Design review of a nanobody against a Verrucomicrobiota nucleotidyltransferase

The target is a nucleotidyltransferase from Verrucomicrobiota: MKNKHTILQIIRGIEPEIRDFGVANLWMFGSAARDETIIHDVDFLVEFVDRPSFMAFMNLKFFLEEKIGMPVDLFTKQSCPDRFMRRIKSDLLHVA

The starting nanobody, numbered sequentially along its chain, is: EVQLVESGGGLVQAGGSLRLSCVASGITLGNRFMAWYRQPPGNERDWVATIYRGIIVYADSVKGRFTVSRDNAKNTLYLQMNSLEPEDTATYYCWDQRNQIWGQGTLVTVSS

Here is the predicted structure of the unmutated complex.
């Protein structure tokens, strides 16, 4: 099980690859961003330079899971209702 | 294989109530992000409600009338719909964010 610090170091080391997926911005939220004692999965909000295909979106999700070694929930602003975004806003940590 | 199966739809008079179920297999619902959407006839799929851990949020059009809950023992997500209006007529879908999987949908028809 990885903590916030370790997850952030992994992301920093793979930033060029993340950009190659067409990512403009990546935020972490949820238990990992809050550095909770027990982190079972990692929540990311992603913003792409251009809207990705479904396969490109899922390939980024799988890539992050492979590198982090933990389940990843990958969200876009388009797939999140405004009300949900307001509830997680304080948790958002810009990571790439 | 992850599957979501909705049920509980049907024909109901305006002002009535229905309870929809979404039974999941291949996953444990737990605290994961799940949502209800609906597709009115001839229209696009619209967001209805989201549940994620302790966060439950609703679209304005259904707030106060619809309630989302989940029963982890039955691995089932529920949508309790009260004070139904003809505008609530739609096919209702549940959605699993992690796997990006939709159920097959269940039709709700609200007659005046």
């Amino acid at each position: 099980m990885k903590n916030k610090h370790t997850i952030l170091q992994i992301i920093r080391g793979i930033e060029p690859e993340i950009r190659d997926f067409g990512v403009a911005n990546l935020w972490m939220f949820g238990s990992a961003a809050r550095d909770e004692t027990i982190i079972h999965d990692v929540d990311f909000l992603v913003e792409f330079v251009d809207r990705p295909s479904f396969m490109a979106f899922m390939n980024l999700k799988f890539f992050l899971e492979e590198k982090i070694g933990m389940p990843v929930d990958l969200f876009t602003k388009q797939s999140c209702p405004d009300r949900f975004m307001r509830r997680i806003k304080s948790d958002l940590l810009h990571v790439a | 294989e992850v599957q979501l199966v909705e049920s509980g739809g049907g024909l109901v008079q305006a002002g009535g109530s229905l309870r929809l179920s979404c039974v999941a297999s291949g996953i444990t619902l737990g605290n994961r992000f799940m949502a209800w959407y609906r597709q009115p006839p001839g229209n696009e799929r619209d967001w209805v409600a989201t549940i994620y851990r302790g966060i439950i949020v609703y679209a304005d059009s259904v707030k106060g009338r619809f309630t989302v809950s989940r029963d982890n023992a039955k691995n089932t997500l529920y949508l309790q719909m009260n004070s139904l209006e003809p505008e609530d007529t739609a096919t209702y879908y549940c959605w699993d964010q992690r796997n990006q999987i939709w159920g097959q949908g269940t039709l709700v028809t609200v007659s005046s």

All structures and outcomes here are computed predictions, untested by experiment.

Round 1 changes the binder's F to H at position 33 in CDR1 and Y to D at position 52 in CDR2. Once this variant is adopted, the binder is predicted to hold the target far more loosely. Originally F33 lies against target F75 and F84, while Y52 touches F84 and hydrogen-bonds to target D43. The variant has no reliable placement, but it plausibly loses aromatic packing and brings a negative charge near D43.

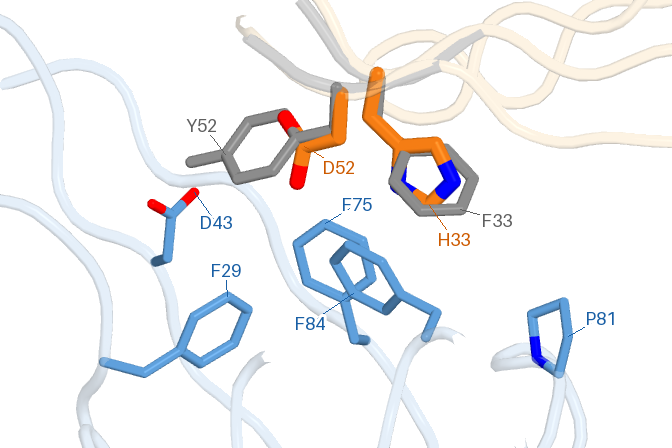
F to H at position 33 and Y to D at position 52, overlaid on the earlier pose, with old side chains gray, new ones orange and target D43, F75 and F84 blue. In every panel, a dashed line is a polar contact in that particular model; the description keeps to bonds found in a majority of the models.

Round 2 tries I to W at position 55 and Y to W at position 58, both in CDR2. Were the binder to take these on, the expected result would be a large loss of binding. I55 rests on target F84 and R87, and Y58 makes a backbone hydrogen bond to target R83. Tryptophan may be too bulky at either site, though no trustworthy complex emerges to show it.

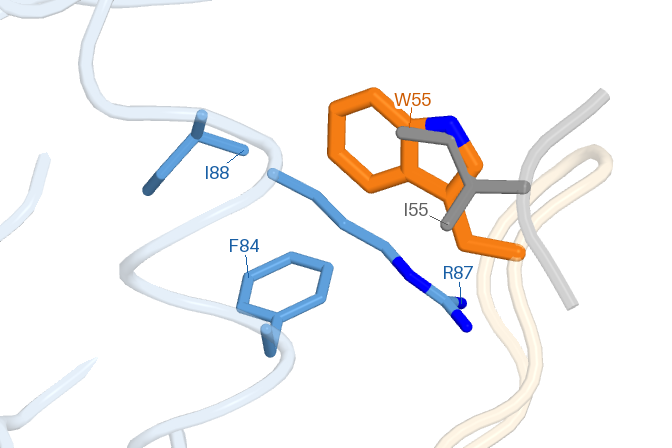
I to W at position 55, beside target F84, R87 and I88.

Round 3 pairs Y to I at position 52 with Y to R at position 58. Against the working design, still the starting sequence, this is predicted to leave a far poorer binder. Its position on the target is uncertain. Isoleucine cannot supply the tyrosine's hydrogen bond to target D43, whereas a backbone bond from position 58 needs no particular side chain, so suspicion falls on position 52.

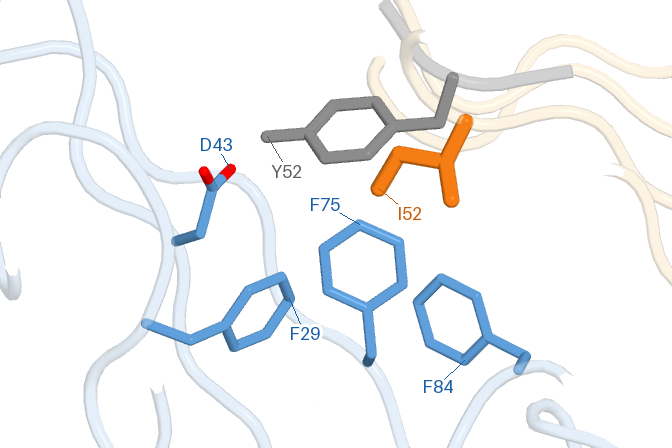
Y to I at position 52, near target F29, D43, F75 and F84.

Round 4 makes L to I at position 29 and R to S at position 32 in CDR1, with Q to N at position 97 in CDR3. With these adopted, the modelled binder holds the target more tightly. Neither CDR1 position has a lasting contact before or after, and the shorter N97, like the glutamine, hydrogen-bonds to the backbone of target L74 and lies against F75. The contacts do not explain the gain. All three replacements enter the working design.

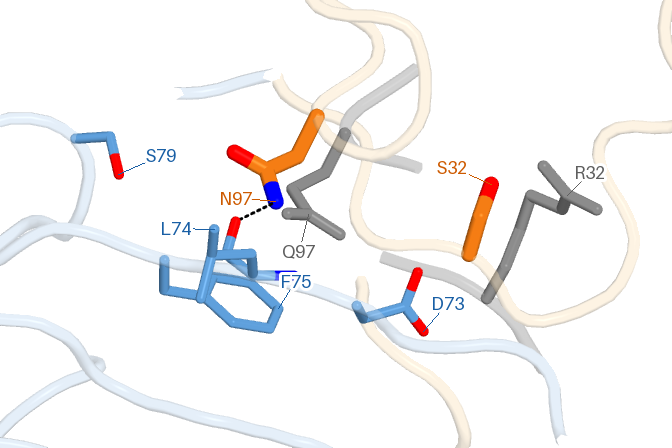
Q to N at position 97 and R to S at position 32, with target D73, L74 and F75.

Round 5 brings N to T at position 31 in CDR1 and G to D at position 54 in CDR2. Taking these on would give a predicted improvement in binding. Neither position steadily touches the target in either form, so the effect may be indirect, perhaps through loop shape. Both replacements are carried forward.

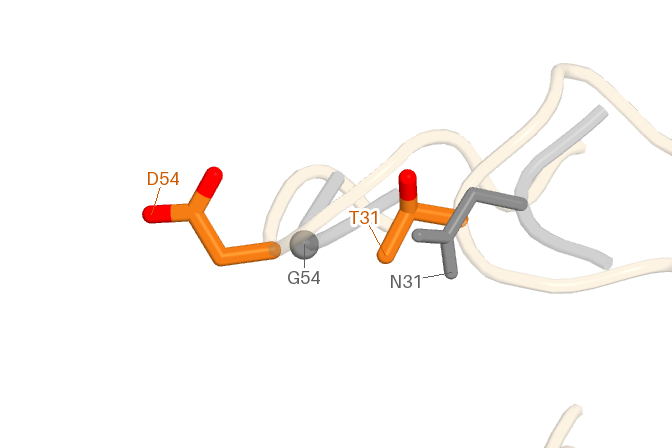
G to D at position 54 and N to T at position 31, with no target residue near enough to draw.

Round 6 combines F to L at position 33, Y to F at position 52 and, also in CDR2, V to I at position 57. Against the working design, the result is predicted to be a much poorer binder. L33 and I57 keep their predecessors' partners. F52, lacking the hydroxyl, loses the bond to target D43 and trades target F29 for F75. Binder R98 stops packing against target D41 and D73, and a new salt bridge from binder R53 to D43 apparently fails to compensate.

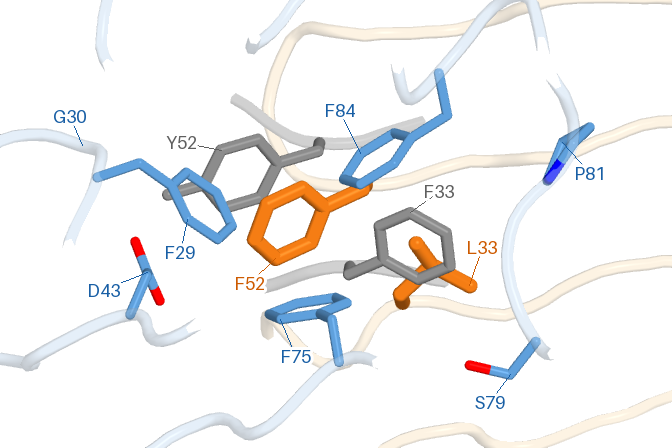
Y to F at position 52 and F to L at position 33, among target F29, D43, F75 and F84.

Round 7 introduces I to R at position 55 and V to E at position 57. Once they are in place, computed binding is far looser. I55 and V57 provide nonpolar surface against target F84 and, respectively, R87 and R83. The variant finds no convincing pose. Charged groups probably suit the F84 ring poorly, even though glutamate could in principle pair with R83.

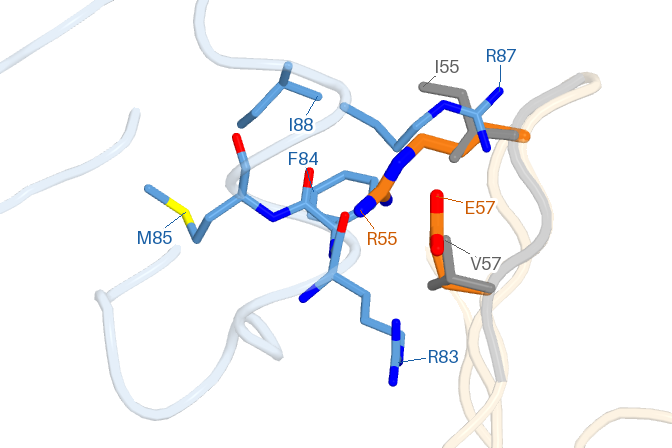
I to R at position 55 and V to E at position 57, overlaid on the earlier pose beside target R83, F84 and R87.

Round 8 tries M to L at position 34 in CDR1, with N to Q at position 97 and Q to N at position 100 in CDR3. Were these adopted, predicted binding would fall steeply. Binder M34 has no regular contact, N97 meets target L74 and F75, and Q100 lies on target F54, F57 and M58. The variant cannot be placed reliably. Since Q97 makes the same contacts as N97 in the starting design, shortening residue 100 seems a likelier cause, though position 34 may contribute.

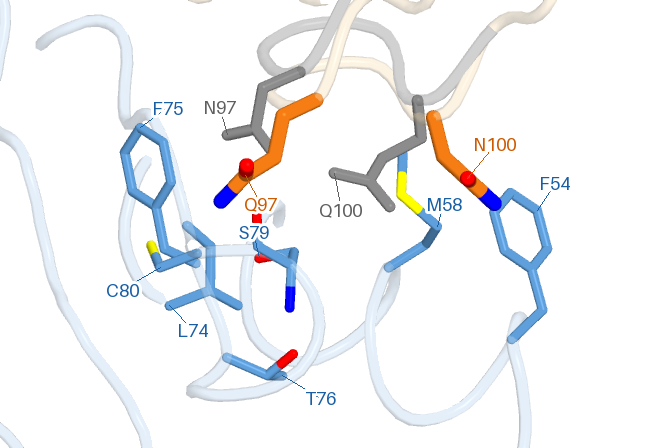
N to Q at position 97 and Q to N at position 100, overlaid on the earlier pose with target F54, M58, L74 and F75.

Round 9 makes R to K at position 53 and V to A at position 57, both in CDR2. Relative to the working design, this is predicted to leave a far weaker binder. Binder R53 sits near target R34, a like charge, and lysine remains positive. Alanine removes much of the surface that V57 presents to target R83 and F84, a possible cause that the uncertain pose cannot confirm.

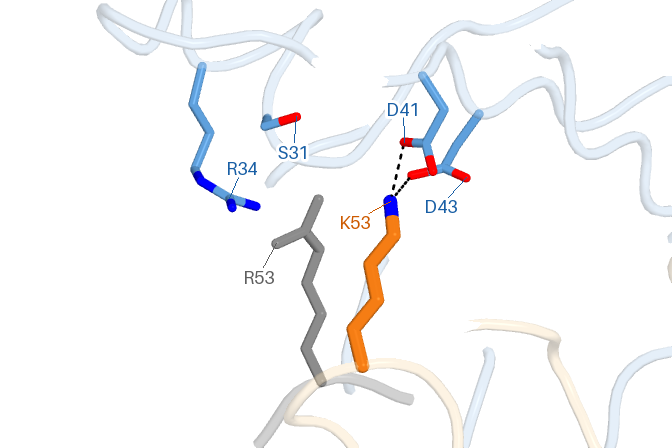
R to K at position 53, near target R34, D41 and D43.

Round 10 pairs F to Y at position 33 with Y to R at position 58. Once this variant is adopted, the binder is predicted to hold the target far more tightly. Y33 keeps a ring against target F75 and F84, R58 keeps the backbone bond to target R83, and binder I55 loses touch with F84. These contacts do not account for the gain, and neither replacement can be credited alone. Both join the working design, and the presence of R58 here further implicates position 52 in round 3.

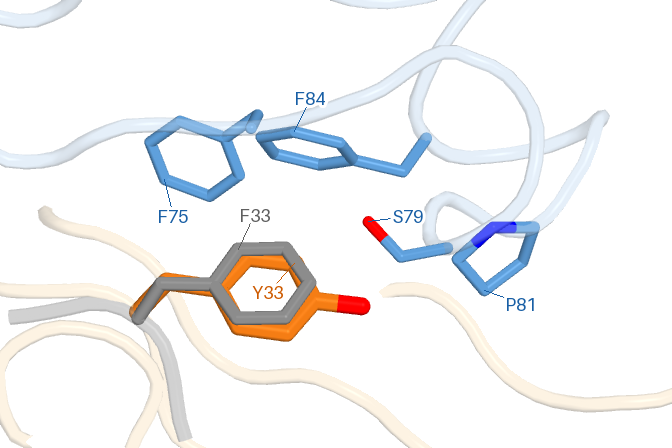
F to Y at position 33, beside target F75, S79, P81 and F84.

Round 11 tries R to G at position 53 and V to T at position 57. Were the binder to take these on, a large loss of binding would be expected. In the working design R53 now forms a salt bridge with target E36, which glycine cannot make. Threonine resembles valine in shape but adds a hydroxyl to the surface meeting target R83 and F84. With no dependable pose, either change could be responsible.

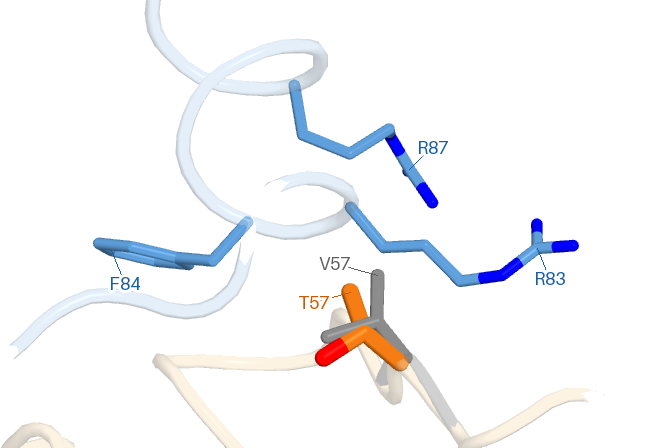
V to T at position 57, overlaid on the earlier pose with target R83, F84 and R87.

Round 12 changes I to P at position 55 and I to W at position 56 in CDR2. Against the working design, the modelled variant is a much poorer binder. The packing of I55 on target R87 dwindles to a graze, and W56 only brushes R87, as I56 does. Binder R53 gains salt bridges to target D41, D43 and D73, suggesting that the loop shifts, perhaps because proline constrains its backbone.

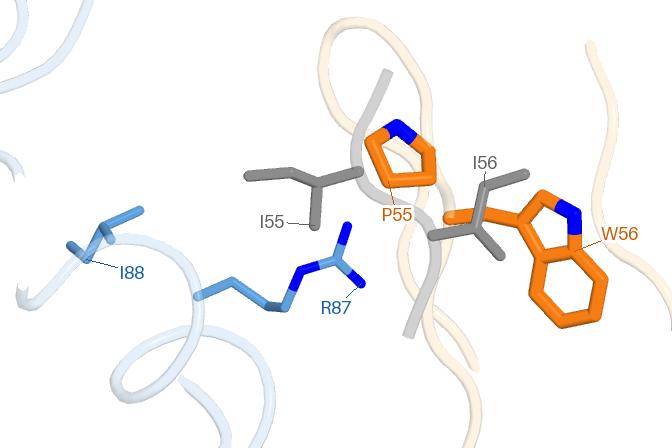
I to P at position 55 and I to W at position 56, beside target R87 and I88.

Round 13 makes Y to N at position 33 and Y to S at position 52. With both adopted, the binder is predicted to bind far more loosely. No clear bound arrangement emerges. The tyrosines together cover target F29, F75 and F84, which small polar side chains are unlikely to do, and serine is probably too short to reach target D43.

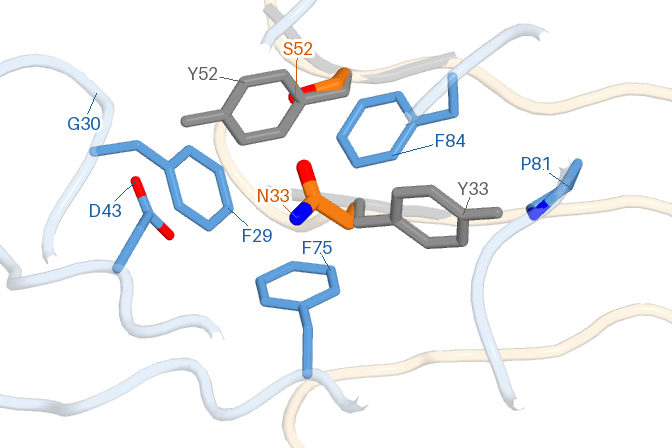
Y to S at position 52 and Y to N at position 33, overlaid on the earlier pose among target F29, D43, F75 and F84.

Round 14 combines Y to R at position 33 with Q to L at position 100. Taking these on would bring a large predicted drop in binding. Arginine puts a charge where Y33 meets target F75 and F84. Leucine might seem suited to target F54, F57 and M58, the nonpolar partners of Q100, but the pose is unreliable and its effect cannot be separated from the arginine's.

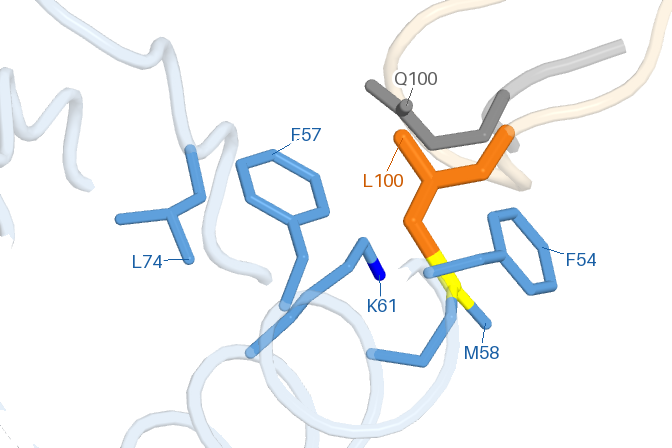
Q to L at position 100, near target F54, F57 and M58.

Round 15 brings Y to M at position 33, I to K at position 56 and, in CDR3, R to K at position 98. Compared with the working design, this is predicted to leave a far poorer binder. M33 keeps target F75 and F84 and adds C80, while position 56 still skims target R87. K98 loses the arginine's salt bridges to target D41 and D73 and only grazes M58 and K61, plausibly a major cost. Binder Y52 leaves target F29 for new contacts with D73 and F75, binder R53 pairs with D41, and binder Q100 loses M58.

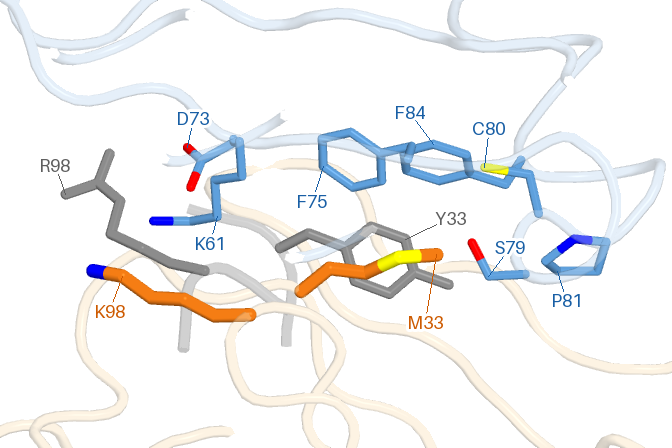
Y to M at position 33 and R to K at position 98, with target K61, D73, F75, C80 and F84.

Round 16 tries M to L at position 34 and Q to G at position 100. Once these are adopted, the computed hold on the target is much looser. Position 34 still has no consistent contact, and glycine gives up target F54, F57 and M58. Binder Y52 loses target F29, while R53 gains salt bridges to target D41 and D43 and I55 regains target F84. The missing glutamine is the likelier cause, though both this round and round 8 also carry L34.

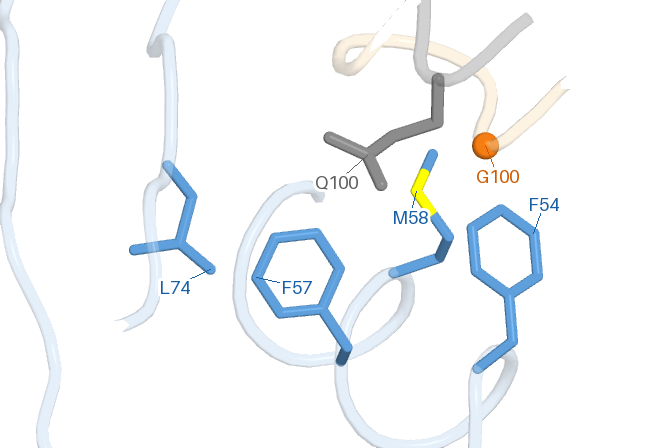
Q to G at position 100, near target F54, F57, M58 and L74.

Round 17 pairs Y to E at position 33 with N to Y at position 97. Were the binder to take these on, the predicted result would be a large loss of binding. Glutamate replaces the ring facing target F75 and F84 with a charge, and tyrosine may be too large where N97 bonds to the backbone of target L74. The variant's placement is too uncertain to confirm either explanation.

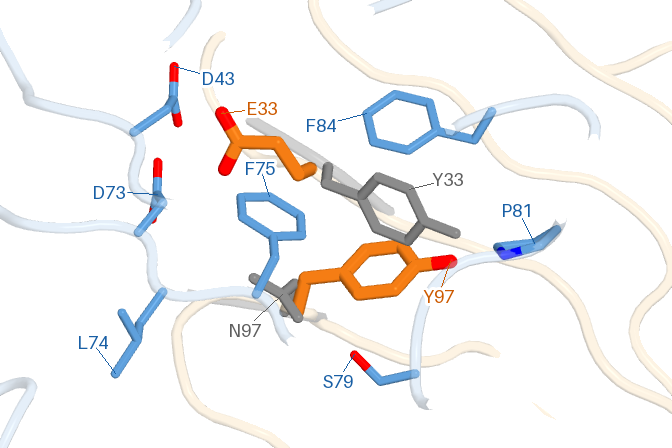
Y to E at position 33 and N to Y at position 97, overlaid on the earlier pose with target L74, F75 and F84.

The best design overall comes from round 10 and also carries the replacements of rounds 4 and 5. Its interface is confidently modelled, and it is predicted to bind far better than the start. Its sequence is: EVQLVESGGGLVQAGGSLRLSCVASGITIGTSYMAWYRQPPGNERDWVATIYRDIIVRADSVKGRFTVSRDNAKNTLYLQMNSLEPEDTATYYCWDNRNQIWGQGTLVTVSS

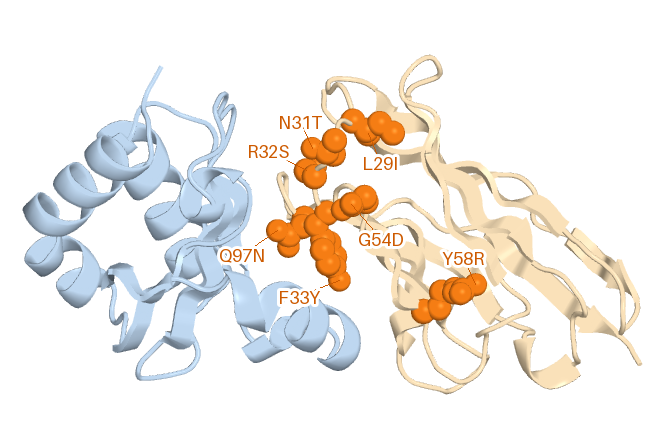
The whole final complex, with the target pale blue, the binder pale orange and side chains that differ from the start as orange spheres.

For this target, the predictions favor aromatic rings against F29, F75 and F84, supplied by binder Y33 and Y52, with the Y52 hydroxyl available to target D43. They favor branched nonpolar residues nearby, with V57 on target R83 and F84 and I55 on target R87. Target R83 also receives the backbone bond from binder R58, packing from framework W47 and a salt bridge from framework D60, the last two never varied. In CDR3, the favored set is a short amide at 97 for the backbone of target L74, arginine at 98 for target D41 and D73, and glutamine at 100 across target F54, F57 and M58.

The predictions disfavor variants that remove the ring at binder position 33, replace Y52, I55 or V57, or shorten residue 98 or 100. Binder R53 pairs with target E36 in the best design, and its new salt bridges to target aspartates all accompany weaker predicted binding, so added charge pairs are no sign of progress in themselves. The predicted gains come from replacements that keep their own contacts or lie outside the interface. Every round changes several residues, so each single-position preference remains an inference.